Designing a minibinder for a DUF2262 domain

How can a small protein grip a surface where acidic, basic and aromatic side chains lie close together? Covering a ring sheds water favorably, but covering a charge is costly unless the binder supplies a partner. A site on the DUF2262 domain-containing protein of Rhodopirellula poses this problem for an 88-residue minibinder.

Target sequence: MRWMDHALDESIRRIKTPIQVSSVAGLGELRQFADRWEIELCPDAPHLSIIAPTISIDAPDEGPTPEQLDLIRQLPQQYASIESRIREELQSYFADMGAPEDYETVNFGSVDAHILSPDDEIDLEVWYSSIPEHGYMGYSVCLRDWKVHEIYGGD

Starting binder: MENLVFKKVKANKPLRRIEMEMIALIEEGADAALVEISPPEDTEKAKKRLKRAVVRLERFAEEFPDYELDVWGDEDGNYLLLLRRKPQ

In silico complex, binder last:
């Protein structure tokens, strides 16, 4: 109990209730939290069903930039166009790590997206889990201008 | 709380490992669990990666409606997670 009280005094609790909620025309509901922004894509927004409809955004204090929102609008079409390249890069990643069989565990049917800060060297991260039979690993593919910049994760 | 479990996790592992720890705690019948997570390096890159992983973990916790996850973060990029069984 005492250590918990001390830790909480030095920490900022993340509030689950958004500070602000607004709407982005053609996309959906934008929510501001203490440490991030999220957009929940509405059903009629352009999207690809394998990409989770809640997208996190490392936005400036005043909210997502037009460029960050444009990435979200482009995501369904651009992801479809680069998916085969992502798979090739992941296959090479596992081969380079000496574990080429780990590629077979990636769940390519389920993707999370994160939009990065304007001052980061990457602008988008897509994240994959392992297939359910091997559901212990997750893999991040970091993108810049729809090109693979870096892959990290695994064990 | 009758069954409190304490774990310390280094975030040099992907988010999936942390999800496994949560599932194991739930399967063990924990009423509450407290997990400390820190970035593997003192770099902004590592801290940002952990932040995004914690966001995914909060979404993952929603798959367990009998449980509630509370998250605290500090200026050094460390996180404290409290997974609790909801009251009836």
């Amino acid at each position: 109990m005492r250590w918990m009280d001390h830790a909480l005094d030095e920490s900022i609790r993340r509030i689950k209730t958004p500070i602000q909620v607004s709407s982005v025309a053609g996309l959906g509901e934008l929510r501001q939290f203490a440490d991030r922004w999220e957009i929940e894509l509405c059903p009629d927004a352009p999207h690809l069903s394998i990409i989770a409809p809640t997208i996190s955004i490392d936005a400036p204090d005043e909210g997502p930039t037009p460029e960050q929102l444009d990435l979200i609008r482009q995501l369904p079409q651009q992801y479809a166009s680069i998916e085969s390249r992502i798979r090739e890069e992941l296959q090479s990643y596992f081969a380079d790590m000496g574990a080429p069989e780990d590629y077979e565990t990636v769940n390519f049917g389920s993707v999370d997206a994160h939009i990065l800060s304007p001052d980061d060297e990457i602008d988008l991260e897509v994240w994959y889990s392992s297939i359910p039979e091997h559901g212990y690993m997750g893999y991040s593919v970091c993108l810049r201008d729809w090109k693979v910049h870096e892959i990290y994760g695994g064990d | 709380m009758e069954n409190l479990v304490f774990k310390k996790v280094k975030a040099n592992k992907p988010l999936r490992r942390i999800e496994m720890e949560m599932i194991a705690l739930i399967e063990e019948g924990a009423d509450a669990a407290l997990v400390e997570i820190s970035p593997p390096e003192d770099t902004e890159k590592a801290k940002k990666r952990l932040k995004r992983a914690v966001v995914r973990l909060e979404r993952f916790a929603e798959e367990f409606p009998d449980y509630e996850l509370d998250v605290w973060g500090d200026e050094d990029g460390n996180y404290l997670l409290l997974l609790r069984r909801k009251p009836q």

All structures and outcomes here come from computational prediction, without experimental checks. Each design is built on, and compared with, the best design so far. Edited residues belong to the binder, and the residues they touch to the target.

Problem: What happens with isoleucine in place of Arg56 and tyrosine in place of Trp72? In helix 2, Arg56 hydrogen-bonds to target His114, pairs with Glu125 and lies against Trp127. In strand 3, Trp72 covers target Leu8, Ser11 and Arg13.

Solution: The design ranks far lower and is dropped. No reliable binding pose emerges. Losing a charge and shrinking a ring could each contribute.

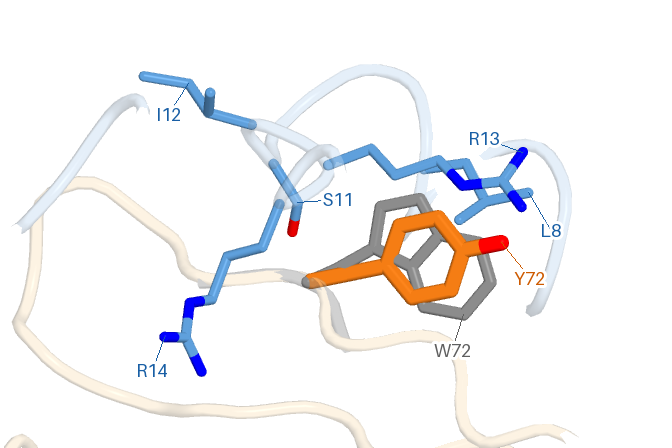
Tyrosine (orange) in place of Trp72 (gray), overlaid on the earlier pose, with target residues 8 and 11–14 (blue). The close-ups each come from a single predicted structure, whose polar contacts are dashed; the text goes by what most predictions agree on, which may be fewer bonds.

Problem: What about phenylalanine in place of Glu58 and lysine in place of Glu68? Glu58, in helix 2, forms salt bridges with target Arg14 and Arg36, and Glu68, in strand 3, with Lys16.

Solution: The predicted effect is neutral, and neither edit is kept. Phe58 rests against target Ile15, Lys16 and Arg36, while Lys68 finds no lasting partner. New packing may offset the lost salt bridges.

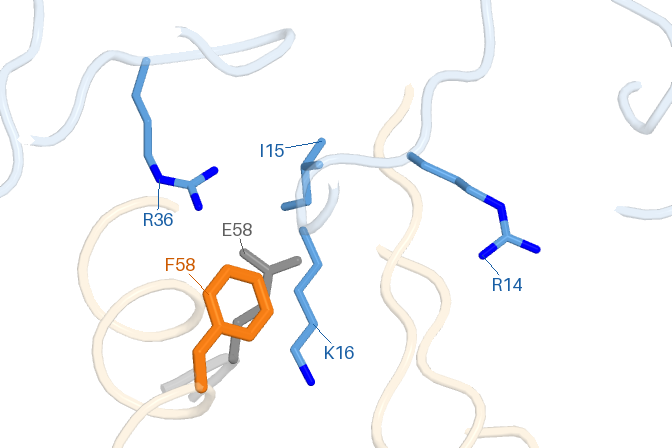
Phenylalanine in place of Glu58, with target Arg14, Ile15, Lys16 and Arg36.

Problem: Val55, in helix 2, touches target Arg36 and His114. What does isoleucine in its place do?

Solution: Predicted binding is stronger, and the edit is kept. The pose shifts, Ile55 meets target Arg36 and Trp127, and binder Arg56 loses its salt bridge to Glu125. The extra carbon may improve the fit in this setting.

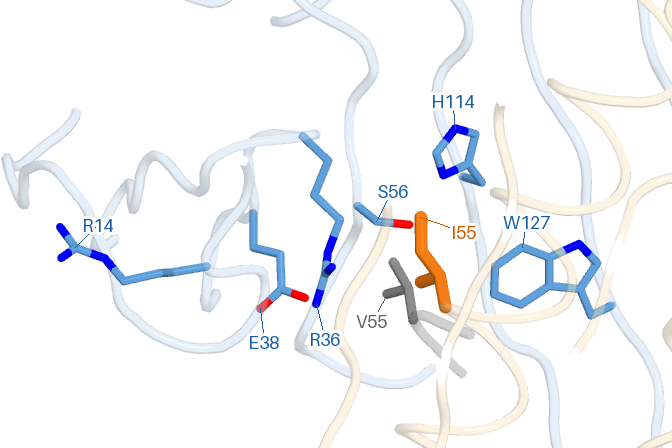
Isoleucine in place of Val55, with target Arg36, His114 and Trp127.

Problem: How does the binder fare with valine in place of Glu36 and tyrosine in place of Arg49? Glu36, in strand 2, grazes target Trp3. Arg49, in helix 2, pairs with Glu150 and leans on Tyr152.

Solution: Predicted affinity decreases, so both edits are discarded. Val36 makes no lasting contact. Tyr49 still meets target Tyr152 but cannot form the salt bridge, a plausible though unisolated cause.

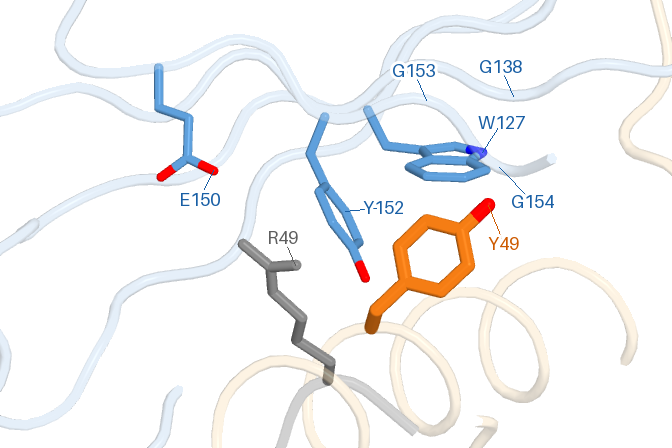
Tyrosine in place of Arg49, with target Glu150 and Tyr152.

Problem: What follows from lysine in place of Arg17, tryptophan in place of Phe60 and leucine in place of Phe64? Only Phe60, in helix 2, touches the target, brushing Tyr136. Arg17 lies in helix 1 and Phe64 in a loop.

Solution: The design ranks higher, and all three edits carry forward. In a shifted pose, Trp60 meets target Trp127, Lys17 grazes Gly135 and Tyr136, and binder Pro14 settles against Tyr136 and Met137. Leu64 stays clear. Broader aromatic contact may help, but no single edit can be credited.

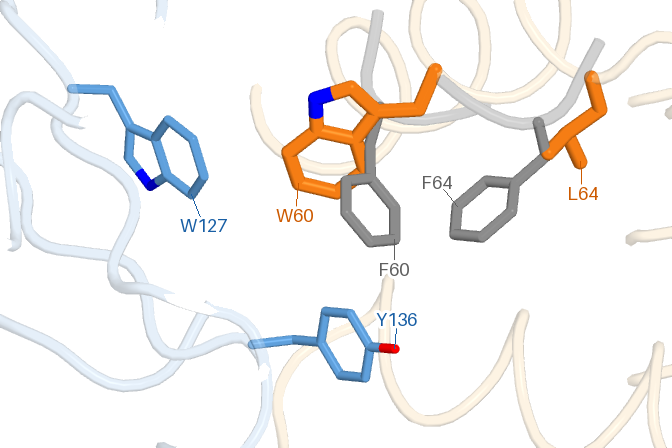
Tryptophan in place of Phe60 and leucine in place of Phe64, with target Trp127 and Tyr136.

Problem: Does valine in place of Ile37 matter? This strand 2 residue has no persistent target contact.

Solution: The ranking holds level, and Ile37 stays. Valine also sits away from the target, and the fold presumably tolerates one less carbon.

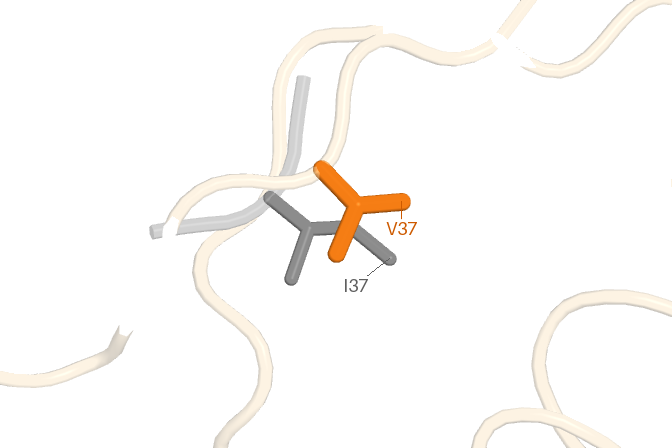
Valine in place of Ile37, with no target residue close enough to draw.

Problem: Glu19, in helix 1, also lacks a persistent target contact. What does alanine in its place do?

Solution: The edit is predicted to be beneficial and is retained. Ala19 makes no contact either, so any effect is presumably indirect. Alanine favors helices, which may steady this one.

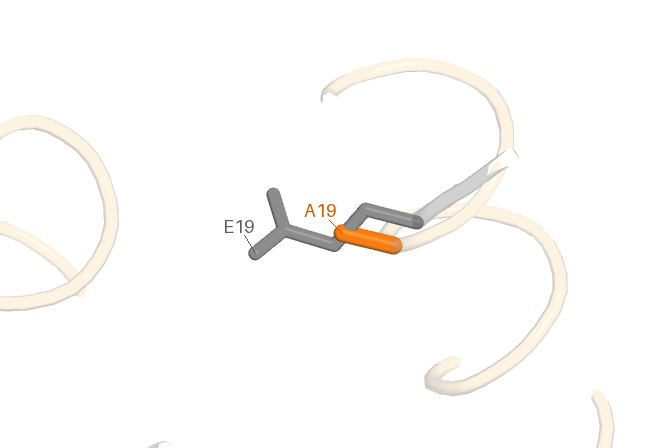
Alanine in place of Glu19, with no target residue close enough to draw.

Problem: What comes of tyrosine in place of Phe6, in strand 1, and glutamine in place of Met22, in helix 1? Neither old residue consistently touches the target at this stage.

Solution: Predicted affinity increases, and both edits stay. Tyr6 lies against target Trp3, while Gln22 remains off the interface. Binder Arg16 gains hydrogen bonds to the backbone of target Tyr136 and Met137, which may contribute.

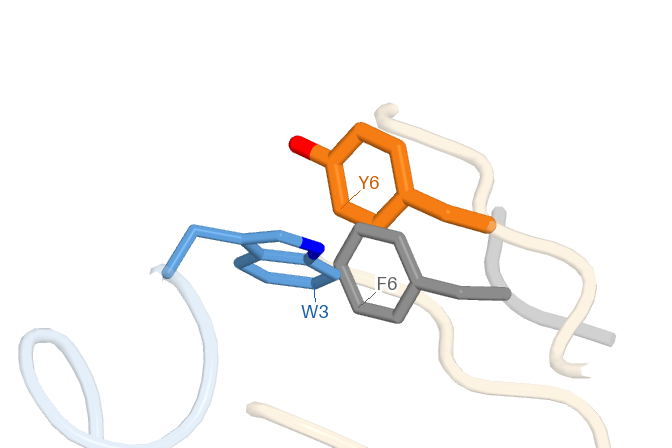
Tyrosine in place of Phe6, with target Trp3.

Problem: Arg56 now contacts target Asp112, His114 and Trp127, hydrogen-bonding to the histidine and forming a salt bridge with Asp155. What does phenylalanine in its place do?

Solution: Predicted binding is much weaker, so arginine stays. Phe56 still touches Asp112 and Trp127 but loses both polar bonds. This acidic patch apparently needs a charged hydrogen-bond donor, which a plain ring cannot supply.

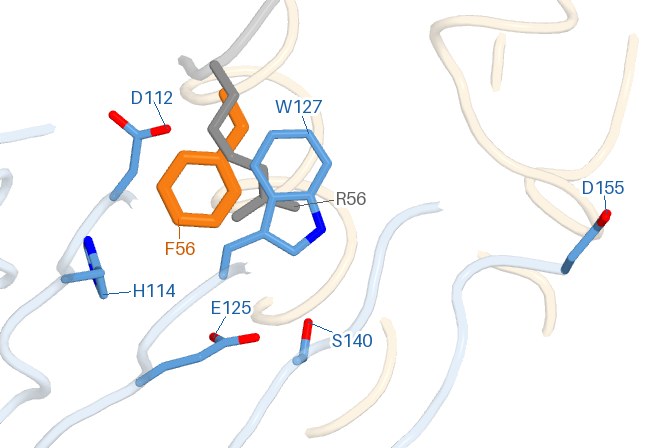
Phenylalanine in place of Arg56, with target Asp112, His114, Trp127 and Asp155.

Problem: What about phenylalanine in place of Leu15, whose backbone in helix 1 hydrogen-bonds to target Asp155?

Solution: The predicted effect is negative, and leucine remains. Phe15 keeps that bond and adds contact with Asp155, but neighboring binder Arg16 loses its bonds to the target backbone. The bulkier ring may nudge the helix out of position.

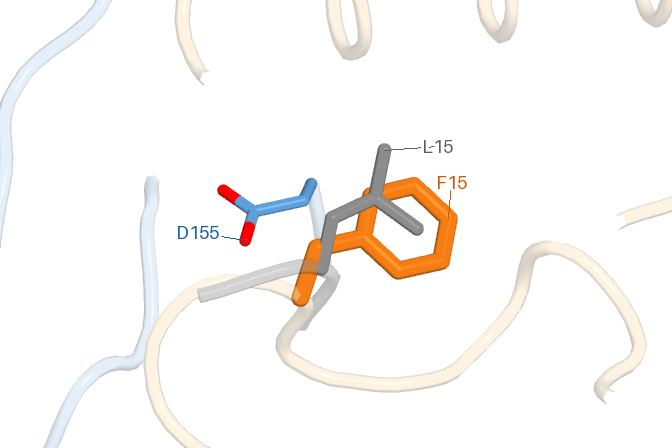
Phenylalanine in place of Leu15, with target Asp155.

Problem: What happens with glutamine in place of both Lys17 and Arg52? Lys17 rests on target Tyr136. Arg52, in helix 2, touches His114 and Leu116 and pairs with Glu125.

Solution: This design ranks lower and is set aside. Gln17 still meets Tyr136, and Gln52 hydrogen-bonds to His114 but no longer reaches Leu116 or Glu125. The missing salt bridge is a likely cost.

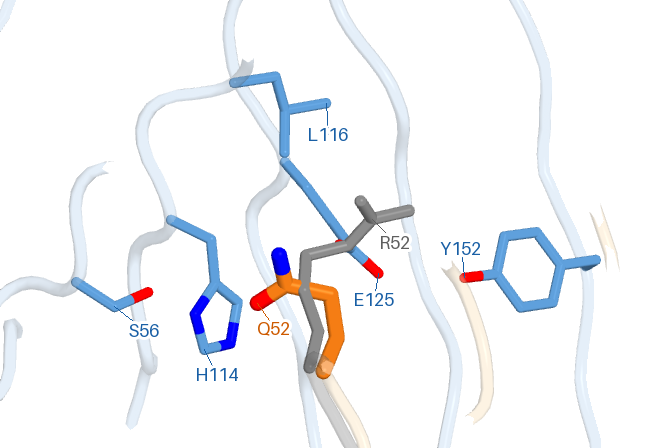
Glutamine in place of Arg52, with target His114, Leu116 and Glu125.

Problem: How do methionine in place of Arg56 and histidine in place of Trp72 fare? The arginine bonds to target His114 and Asp155, and the tryptophan spans Leu8, Ser11, Ile12 and Arg13.

Solution: Predicted affinity decreases sharply, and neither edit survives. The pose moves, leaving Met56 touching only Trp127 and His72 only Ile12. Methionine is long and flexible but uncharged, which may explain much of the loss.

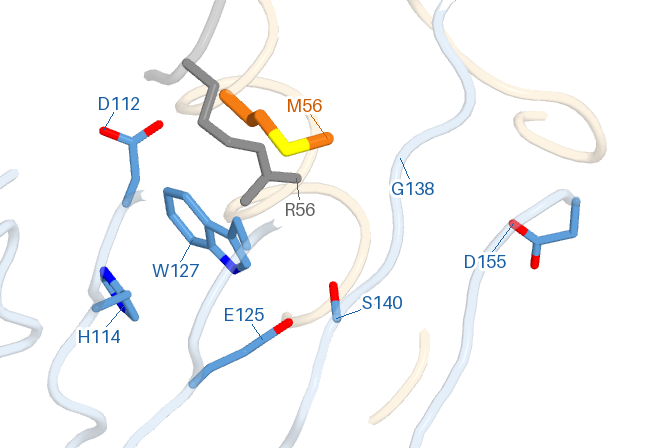
Methionine in place of Arg56, with target His114, Trp127 and Asp155.

Problem: With the same contacts at stake, what do isoleucine in place of Arg56 and tyrosine in place of Trp72 do in the best design so far?

Solution: The pair is predicted to be strongly deleterious and is dropped. Ile56 touches target Asp112, His114 and Trp127 without polar bonds, and Tyr72 misses Leu8. Losing arginine could account for this, so the cost of changing Trp72 remains unknown.

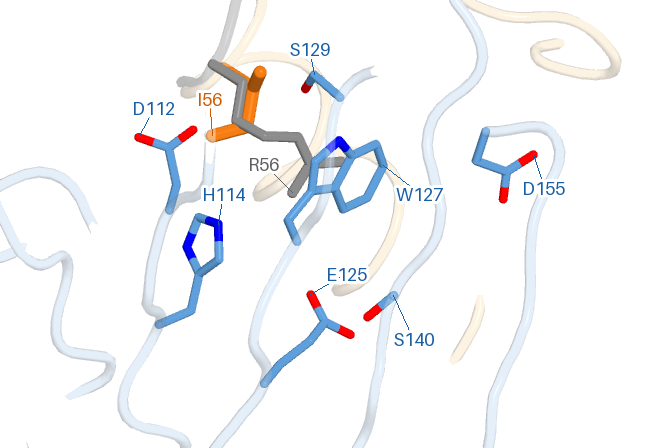
Isoleucine in place of Arg56, with target Asp112, His114, Trp127 and Asp155.

Problem: Ile55 now lies against target Arg36 and Ser56. What does valine in its place do?

Solution: Predicted binding is about the same, and isoleucine stays. Val55 touches Arg36 and His114. Isoleucine's earlier advantage apparently depends on the surrounding sequence and pose.

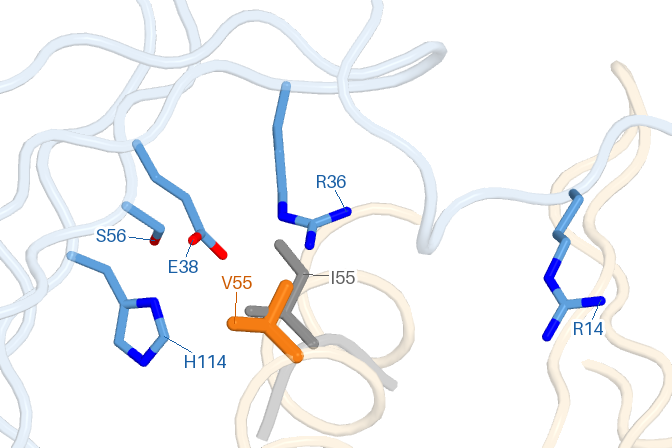
Valine in place of Ile55, with target Arg36, Ser56 and His114.

Problem: What follows from glutamine in place of Lys17 and serine in place of Asp70? Lys17 touches target Tyr136, and Asp70, in strand 3, pairs with Arg13.

Solution: The edits are predicted to be neutral and are not adopted. Gln17 keeps its contact, while Ser70 has none, so that salt bridge seems dispensable. Tolerance of Gln17 here also points toward position 52 as the source of the earlier loss.

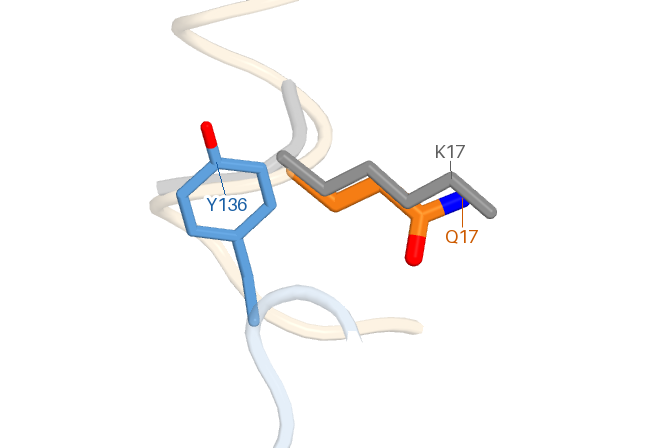
Glutamine in place of Lys17, with target Tyr136.

Problem: What does valine do in place of Tyr6, which rests on target Trp3?

Solution: Predicted affinity is essentially unchanged, and tyrosine remains. Val6 also reaches Trp3, suggesting that this contact needs no ring.

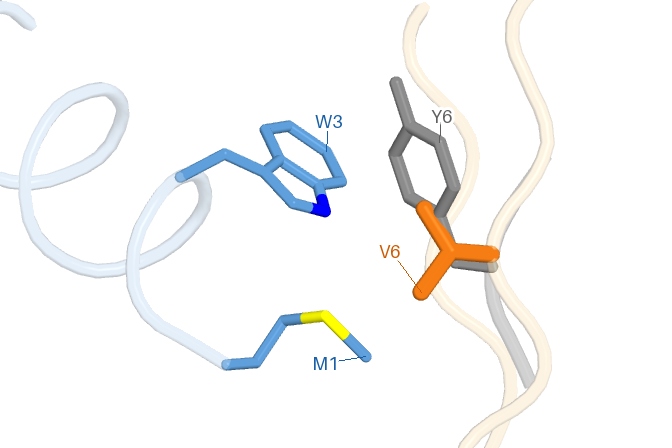
Valine in place of Tyr6, with target Met1 and Trp3.

The best design overall carries Tyr6, Lys17, Ala19, Gln22, Ile55, Trp60 and Leu64. It ranks far higher than the start, and its interface is predicted with confidence.

Final binder: MENLVYKKVKANKPLRKIAMEQIALIEEGADAALVEISPPEDTEKAKKRLKRAVIRLERWAEELPDYELDVWGDEDGNYLLLLRRKPQ

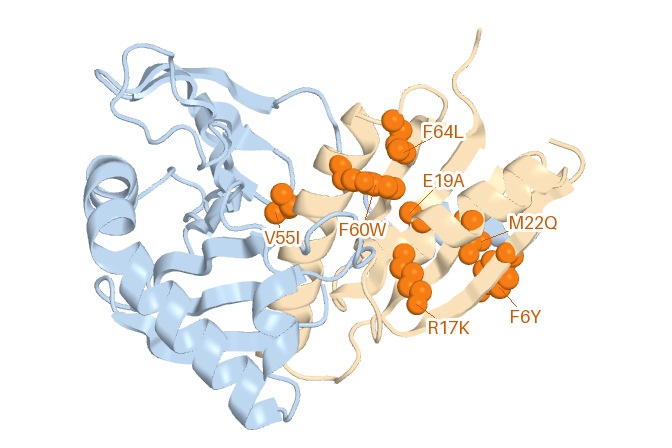
The final complex, with the target pale blue, the binder pale orange and changed side chains as orange spheres.

What does this target want? The predictions favor positive charges along binder helix 2: above all Arg56, facing target Asp112, His114 and Asp155, and probably Arg52 and Arg49, facing Glu125 and Glu150. Valine or isoleucine suits position 55. Binder Pro14 and Arg16 hold target Tyr136 and Met137, with alanine favored nearby at 19. In strand 3, binder Val71 and Gly73 pair with the target backbone at Arg14 and Ile12, while Trp72 supplies a broad ring, never edited alone. Binder positions 6, 17, 58, 68 and 70 appear more forgiving. The predictions argue against hydrophobic replacements for Arg56, against stripping charge from positions 49 and 52, and against a bulky phenylalanine at 15.